Mutating a nanobody against an Ottowia dehydratase

The starting design is a 122-residue nanobody that sits across a helix and neighbouring loops of its target, 4a-hydroxytetrahydrobiopterin dehydratase from Ottowia (possibly one domain of it). Every structure and binding effect here is computed, not measured.

Target: MSTLPGWRTTTLNAAPAIEKHWRLPGFRQAMALAQAVADLAEQLNHHPDLLVSYGHCTVRWTTHDAGGVTALDLDAARHTDALAERLGATAHTA

Starting design: QVQLVESGGGLVQAGGSLRLSCAASGRSISNYPVGWFRQAPGKERDIVAAIGWLGGDTYYADSVKGRFTISRDNAKNTVYLQMNSLKPEDTAVYYCNAARYPPRGGPRDLSWGQGTQVTVSS

This is the structural model for those sequences.
Amino acid sequence: MSTLPGWRTTTLNAAPAIEKHWRLPGFRQAMALAQAVADLAEQLNHHPDLLVSYGHCTVRWTTHDAGGVTALDLDAARHTDALAERLGATAHTA
Amino acid sequence: QVQLVESGGGLVQAGGSLRLSCAASGRSISNYPVGWFRQAPGKERDIVAAIGWLGGDTYYADSVKGRFTISRDNAKNTVYLQMNSLKPEDTAVYYCNAARYPPRGGPRDLSWGQGTQVTVSS
């Protein structure tokens, strides 16, 4: 039985979403995770918000036309976790 | 489009159990992501649990992990939420959501049920 560890609900800007933060060794590795998530988003035709900074990558999923989080976002989060694991990213609790 | 009907809610004492059903019609949801959400009066809708489209992997909010189990019966076109060790904090209207990733051009197959009330008394 799996969970969405480290995924947090956010209400920033009053738009419900789920988001998770990863730590990576540097900027290039953070960009690699972001690119992997972008490729996933294109395959799903469902796109997240991405924020990359030195040593960090943040991914935020929501379904805008539904006004918040749906089953799509939860499934996308599972795929995101698998990508991050393959790339050696460590979950970071804010 | 898929239509969803939740059932199985009711009044139960703390420590008790309920099993919610999300029955789908109009289209098979066997490979749709399905999620359970809940909304208490005056609060925003919360994530409870989800089951994925590609292998049935499950996901739980931390507040329900170990107590709730989501499952799928594709023959009945139904997703379940088994809720054990219920607490007053679990009191809410429970909704299911089924969605399919959209083809290019936007989402089209996203449905919410009407909800089923769960009330947990102390």
């Amino acid at each position: 039985m799996s969970t969405l560890p480290g995924w947090r609900t956010t209400t920033l800007n009053a738009a419900p979403a789920i988001e998770k933060h990863w730590r990576l060794p540097g900027f290039r590795q953070a960009m690699a995770l972001a690119q992997a998530v972008a490729d996933l988003a294109e395959q799903l035709n469902h796109h997240p918000d991405l924020l990359v900074s030195y040593g960090h990558c943040t991914v935020r999923w929501t379904t805008h036309d539904a006004g918040g989080v749906t089953a799509l976002d939860l499934d996308a989060a599972r795929h995101t976790d698998a990508l991050a694991e393959r790339l050696g990213a460590t979950a970071h609790t804010a | 489009q898929v239509q969803l009907v939740e059932s199985g809610g009711g009044l139960v004492q703390a420590g008790g159990s309920l099993r919610l059903s999300c029955a789908a019609s109009g289209r098979s949801i066997s490979n749709y992501p399905v999620g359970w959400f809940r909304q208490a009066p005056g609060k925003e809708r919360d994530i409870v649990a989800a089951i994925g489209w590609l292998g049935g992997d499950t996901y739980y909010a931390d507040s329900v992990k170990g107590r709730f189990t989501i499952s799928r019966d594709n023959a009945k076109n139904t997703v379940y939420l088994q809720m054990n060790s219920l607490k007053p904090e679990d009191t809410a209207v429970y909704y299911c959501n089924a969605a399919r990733y959209p083809p290019r051009g936007g989402p089209r197959d996203l449905s919410w049920g009407q909800g089923t009330q769960v009330t947990v008394s102390s």

Numbering runs sequentially along each chain, without an antibody scheme. The binder's Pro33, Ala50, Asp57, Tyr59, Ala99 and Tyr101 line the target helix that runs through Ala71, Leu72, Leu74, Asp75 and Arg78. Binder Phe37 and Ile47 meet target Val69, while CDR3 reaches target Asn45 and Ala66. Each round mutates the baseline, the best design so far.

Problem 1. Binder Pro33 rests on target Ala71 and Asp75, Ala50 on Leu74, and Tyr101 on Leu44, His46, Leu72 and Asp75, with hydrogen bonds to the helix. Is P33R + A50L + Y101R predicted to disrupt association?

Solution. Yes, severely: no reliable complex emerges. Long, charged arginines may suit these partly nonpolar sites poorly, though any of the three mutations could be responsible.

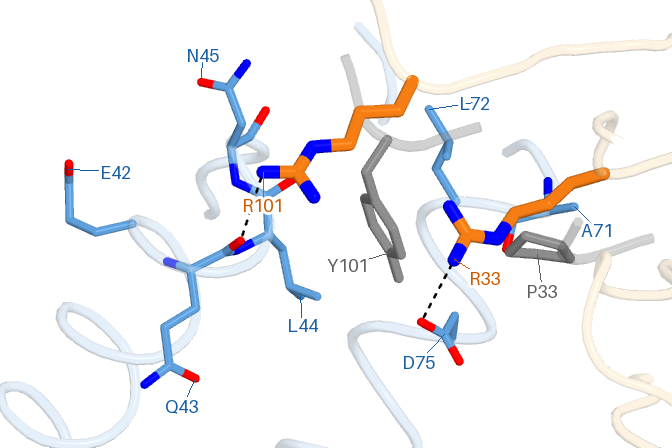
Y101R and P33R near target Leu44, Ala71, Leu72 and Asp75, with old side chains gray, new ones orange and target residues blue. Each close-up shows one of several predicted models, with close polar atoms joined by dashes; only those that persist from model to model count as bonds in the text.

Problem 2. Binder Pro33 meets target Ala71 and Asp75, Trp53 grazes Asp75, Asp57 forms a salt bridge with Arg78, and Gly105 has no lasting contact. Judge P33L + W53S + D57W + G105N: does predicted binding drop?

Solution. No, it climbs, and this becomes the baseline. The pose shifts. Leu33 adds target Leu72, while Trp57 spreads over Ala71, Leu74, Asp75 and Arg78 and hydrogen-bonds to Asp75. Ser53 and Asn105 make little or no contact. Broader nonpolar coverage of the helix probably outweighs the lost salt bridge.

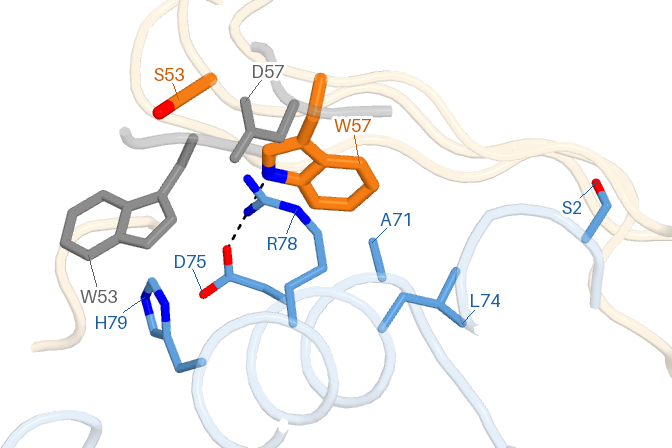
D57W and W53S with target Ala71, Leu74, Asp75 and Arg78.

Problem 3. Binder Arg100 and Asn105 brush target Leu72 and Asn45, respectively. Arg108 hydrogen-bonds to His46, pairs with Asp65's charge and leans on Leu72. Is the effect of R100I + N105T + R108Y on predicted affinity positive, negative or null?

Solution. Negative. None of the new residues holds a contact, and binder Ala99 loses target Leu72. In this combination, the arginine's interactions seem to be surrendered with nothing replacing them.

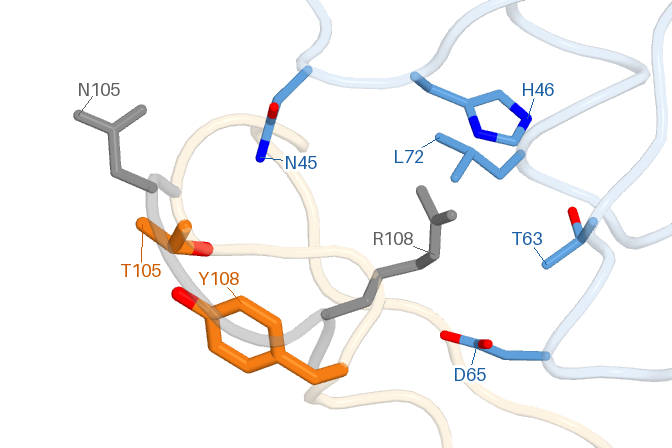
R108Y and N105T with target Asn45, His46, Asp65 and Leu72.

Problem 4. Binder Asn97 grazes target Thr70, and Arg108 engages His46, Asp65 and Leu72. Is modelled binding preserved in N97R + R108A?

Solution. No, it is greatly reduced, with no dependable pose. Alanine is presumably too short to span Arg108's partners, and Arg97 may crowd the interface.

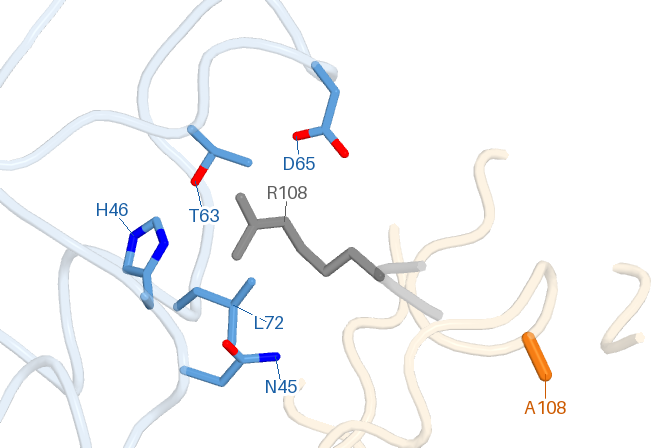
R108A, overlaid on the baseline pose, with target His46, Asp65 and Leu72.

Problem 5. Binder Leu33 covers target Ala71, Leu72 and Asp75, and Ala99 meets Leu72. Gly35 just reaches Ala71, as Asn105 does Asn45. Tell me plainly whether L33Y + G35I + A99W + N105T helps or harms predicted binding.

Solution. It harms it badly, leaving the binder's placement uncertain. Three side chains grow beside the same turn of the target helix, so crowding is a plausible cause.

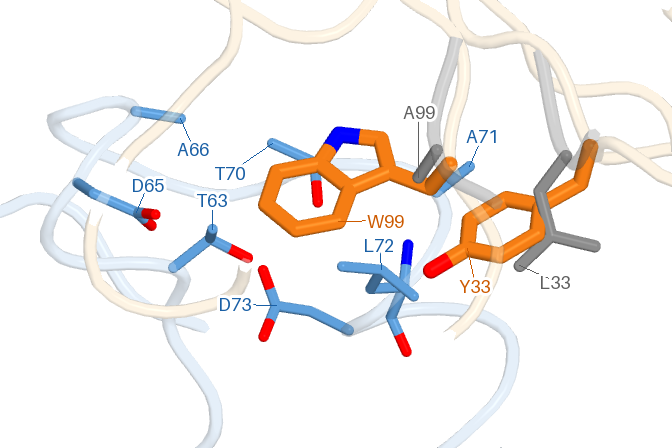
L33Y and A99W, overlaid on the baseline pose, with target Thr70, Ala71 and Leu72.

Problem 6. Binder Leu33 lies on target Ala71, Leu72 and Asp75, Pro103 touches Leu44, and Gly106 skims Asn45. Is L33F + P103D + G106V expected to disrupt association?

Solution. No, it is about unchanged, and the baseline stays. Phe33 keeps leucine's partners, so an aromatic ring can apparently fit here. Asp103 only grazes target Asn45, and Val106 makes no lasting contact. Binder Tyr101 picks up target Leu44 and His46, perhaps offsetting losses elsewhere in CDR3.

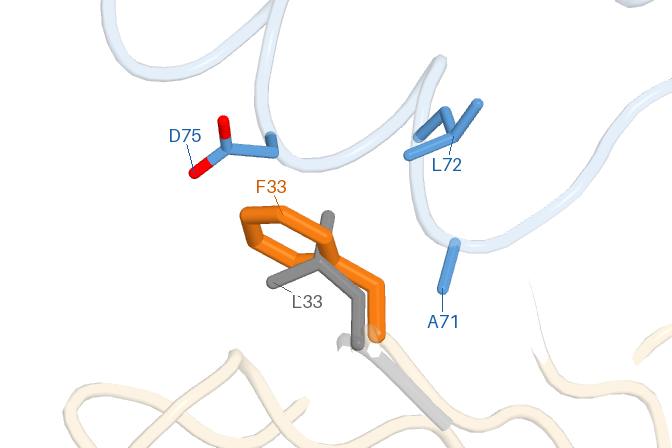
L33F with target Ala71, Leu72 and Asp75.

Problem 7. Binder Ala99 rests on target Leu72, Arg100 brushes it, and Arg108 engages His46, Asp65 and Leu72. Judge A99R + R100Q + R108P: does computed binding drop?

Solution. Yes, steeply, and no convincing complex forms. Arg99 may be too large for its site, while proline cannot supply Arg108's polar bonds and may distort the loop.

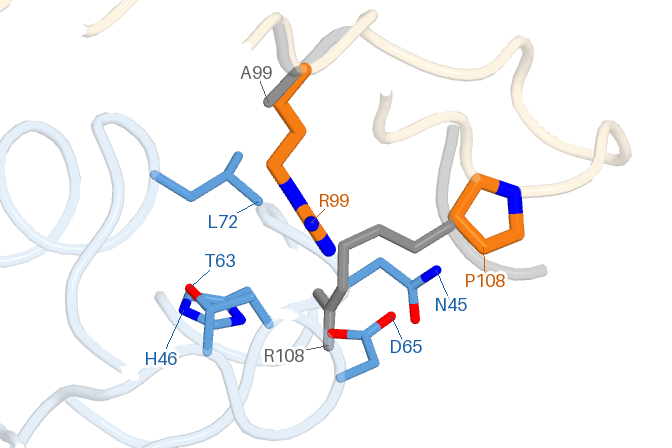
R108P and A99R, overlaid on the baseline pose, with target His46, Asp65 and Leu72.

Problem 8. Binder Leu33 and Trp57 together cover target Ala71, Leu72, Leu74, Asp75 and Arg78, and Leu110 touches Ala66. Is the predicted effect of L33D + W57D + L110F on affinity positive, negative or null?

Solution. Strongly negative, without a trustworthy pose. Nonpolar coverage gives way to negative charge near target Asp75. The starting design accommodated Asp57, so Asp33 or the combination is the likelier problem.

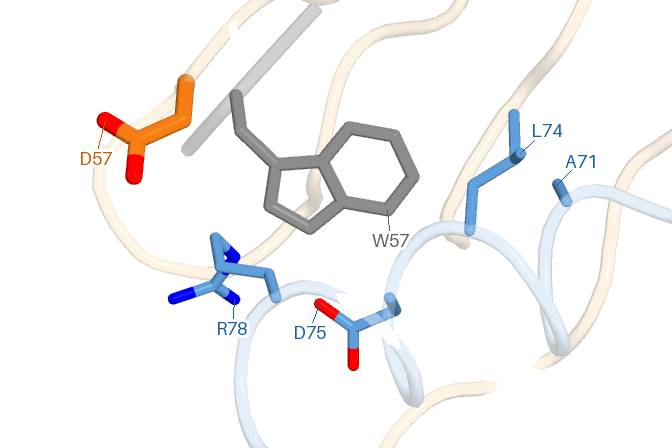
W57D with target Ala71, Leu74, Asp75 and Arg78.

Problem 9. Binder Gly35 lightly touches target Ala71, and Arg108 reaches His46, Asp65 and Leu72. Is predicted binding preserved in G35Y + R108T?

Solution. No, it falls sharply, and the binder finds no reliable position. Glycine may leave room for the helix that tyrosine would fill, and threonine lacks arginine's reach.

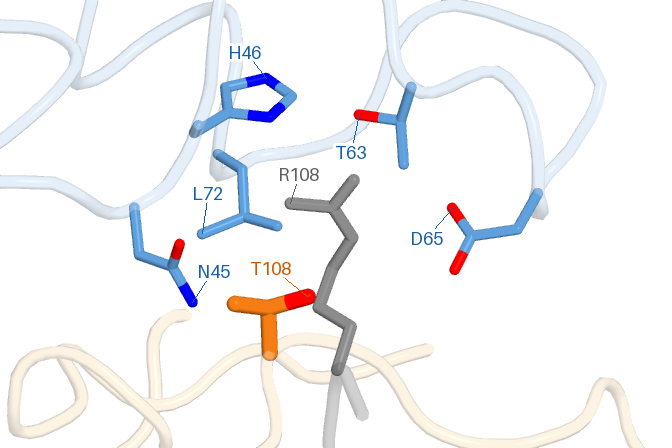
R108T, overlaid on the baseline pose, with target His46, Asp65 and Leu72.

Problem 10. Binder Thr58 has no steady partner, Tyr59 lies against target Leu4 and Leu74, and Asn97 grazes Thr70. Tyr101 hydrogen-bonds to Asp75 and His79. Does T58V + Y59L + N97D + Y101F help or harm modelled binding?

Solution. It harms it greatly, leaving no credible pose. Phe101 lacks tyrosine's hydrogen-bonding hydroxyl, and Asp97 may bury a charge, but the four mutations cannot be separated.

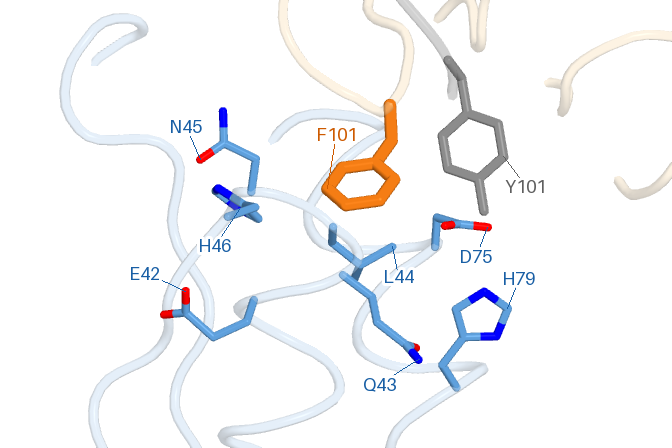
Y101F, overlaid on the baseline pose, with target Leu44, Asp75 and His79.

Problem 11. Binder Leu33 sits on target Ala71, Leu72 and Asp75, and Tyr59 on Leu4 and Leu74. Is L33M + Y59D predicted to disrupt association?

Solution. No, association is promoted, and both mutations enter the baseline. Met33 keeps the same partners. Asp59 touches target Met1 and hydrogen-bonds to Ser2 and Thr3, including their backbone, while binder Tyr60 gains a backbone bond to Ser2. A carboxylate accepts bonds well from hydroxyls and backbone amides, so this hold on the target's N-terminus probably explains the gain.

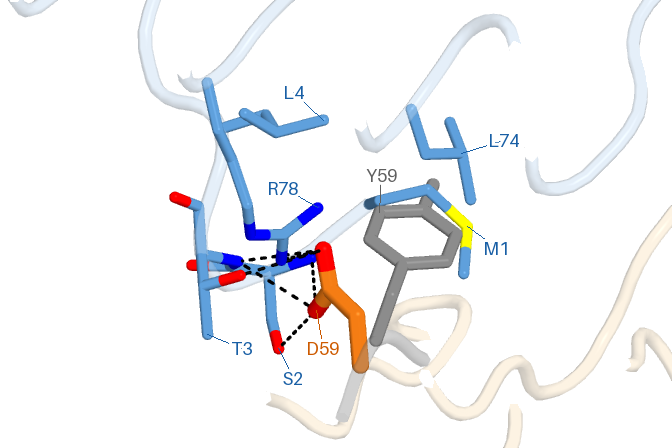
Y59D with target Met1, Ser2, Thr3 and Leu4.

Problem 12. Binder Ala99 meets target Leu72, Arg104 skims Glu42 and Asn45, and Arg108 now centres on its salt bridge with Asp65. Judge A99V + R104N + R108Y: does predicted binding drop?

Solution. No, it climbs, making this the baseline. Val99 adds target Thr70, and Asn104 only brushes Asn45. Tyr108 lies against His46, Thr63, Asp65 and Leu72, hydrogen-bonding to His46 and, through its backbone, to Asp65. Binder Asn105 gains a bond to target Asn45, though Tyr101 loses its bonds to the helix. Fuller packing around Leu72 is the likely benefit. R108Y made no lasting contact in round 3, so its fit evidently depends on the surrounding residues.

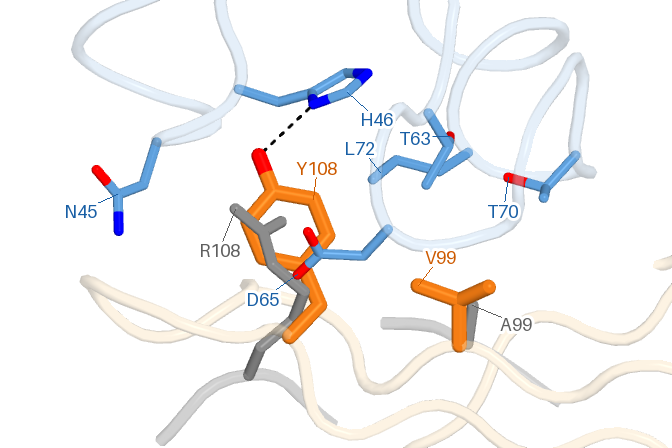
R108Y and A99V with target His46, Thr63, Asp65, Thr70 and Leu72.

Problem 13. Binder Gly35 grazes target Ala71, and Tyr101 rests on Leu44 and Leu72. Is the effect of G35E + Y101S on computed affinity positive, negative or null?

Solution. Strongly negative. The pose shifts, Glu35 finds no steady partner, and Ser101 bonds to the backbone of target Asn45 instead of covering the leucines. Binder Met33 also loses target Leu72. Added bulk at 35 and a missing ring at 101 may both unseat the helix.

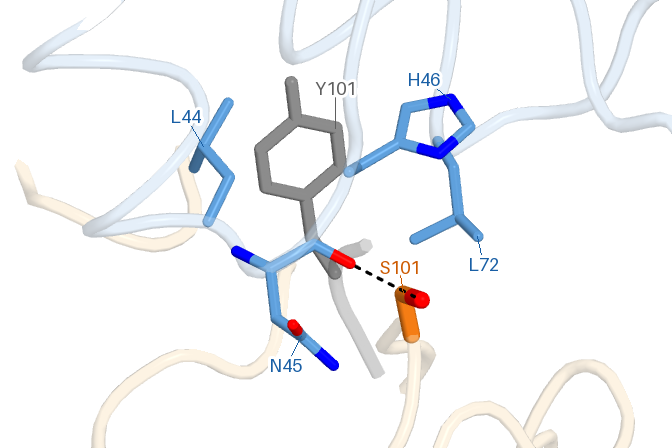
Y101S, with the baseline binder overlaid on the new pose, near target Leu44, Asn45 and Leu72.

Problem 14. Binder Met33 covers target Ala71, Leu72 and Asp75, while Trp57 spans Ala71, Leu74, Asp75 and Arg78. Asn105 bonds to Asn45, and Gly106 skims Asp65. Is predicted binding preserved in M33L + W57A + N105Q + G106Y?

Solution. No, it is reduced. Leu33 keeps its partners and Tyr106 still just skims target Asp65, but Ala57 retains only Arg78 and Gln105 loses the hydrogen bond. Losing tryptophan's broad surface is probably the main cost.

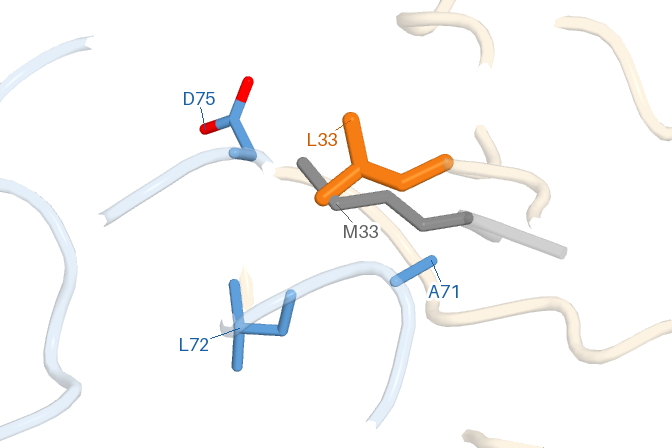
M33L with target Ala71, Leu72 and Asp75.

Problem 15. Binder Val34 and Gly35 both brush target Ala71, and Tyr108 nestles among His46, Thr63, Asp65 and Leu72. Tell me whether V34G + G35R + Y108H is expected to help or harm binding.

Solution. It harms it severely, and no dependable complex results. Arg35 may obstruct the helix, Gly34 may loosen the nanobody's fold, and histidine offers less surface than tyrosine.

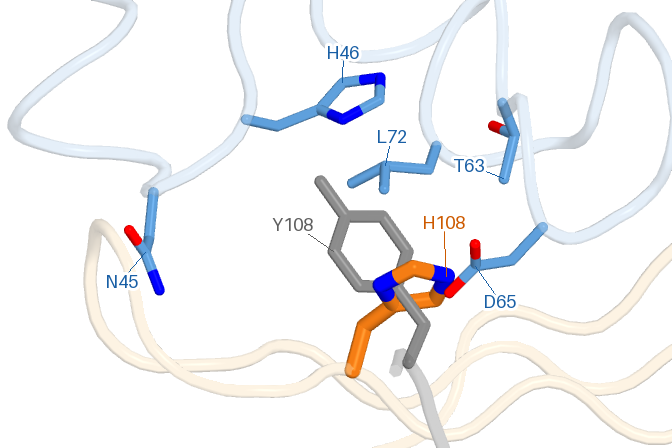
Y108H, overlaid on the baseline pose, with target His46, Thr63, Asp65 and Leu72.

Problem 16. Binder Ala50 touches target Ala71, and Trp57 covers the helix and bonds to Asp75. Asn104 grazes Asn45, and Asn105 bonds to it. Is A50P + W57F + N104D + N105K predicted to disrupt association?

Solution. Yes, greatly. Pro50 adds target Met1 and Leu74, but Phe57 loses Ala71 and, lacking tryptophan's ring NH, the bond to Asp75. Asp104 and Lys105 hold no contact, and backbone bonds from binder Tyr60, Pro103 and Tyr108 are lost. These scattered losses likely outweigh proline's extra contacts.

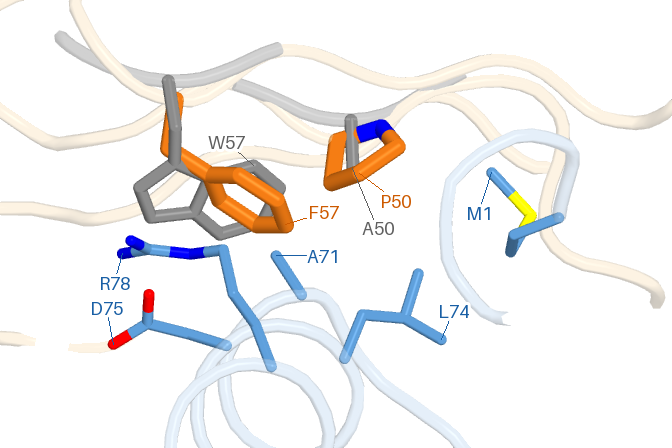
W57F and A50P with target Met1, Ala71, Leu74, Asp75 and Arg78.

The best design comes from round 12 and carries P33M + W53S + D57W + Y59D + A99V + R104N + G105N + R108Y. It is predicted to bind far better than the start, with a confidently modelled interface.

Final design: QVQLVESGGGLVQAGGSLRLSCAASGRSISNYMVGWFRQAPGKERDIVAAIGSLGGWTDYADSVKGRFTISRDNAKNTVYLQMNSLKPEDTAVYYCNAVRYPPNNGPYDLSWGQGTQVTVSS

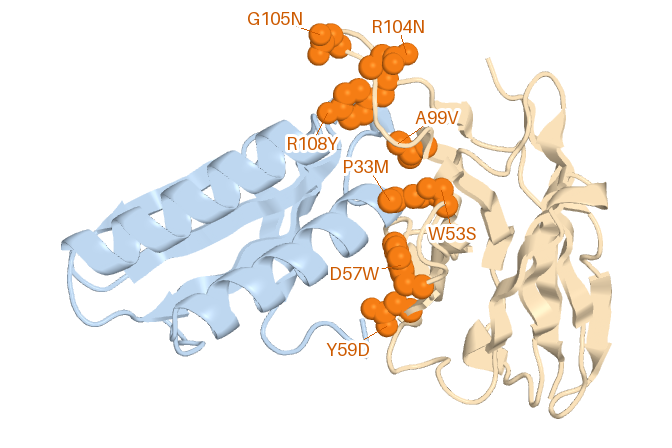
The whole final complex, with the target pale blue, the binder pale orange and side chains that differ from the start as orange spheres.

The predictions favor nonpolar coverage of the target helix, flanked by hydrogen bonds. On the binder, that means methionine or leucine at 33 over target Ala71 and Leu72, tryptophan at 57 along Leu74, Asp75 and Arg78, a compact valine at 99 by Thr70 and Leu72, and tyrosine at 101 against Leu44 and Leu72. At the edges, they favor binder Asp59 for target Ser2 and Thr3, and binder Asn105 for target Asn45. Position 108 needs reach toward target His46 and Asp65, supplied by arginine or, in the round 12 setting, tyrosine.

The predictions argue against charge at binder position 33, bulk at 99, shorter residues at 108, and replacing Gly35, Ala50, Asn97, Trp57 or Tyr101. Because every round combined mutations, these preferences remain inferences rather than isolated effects.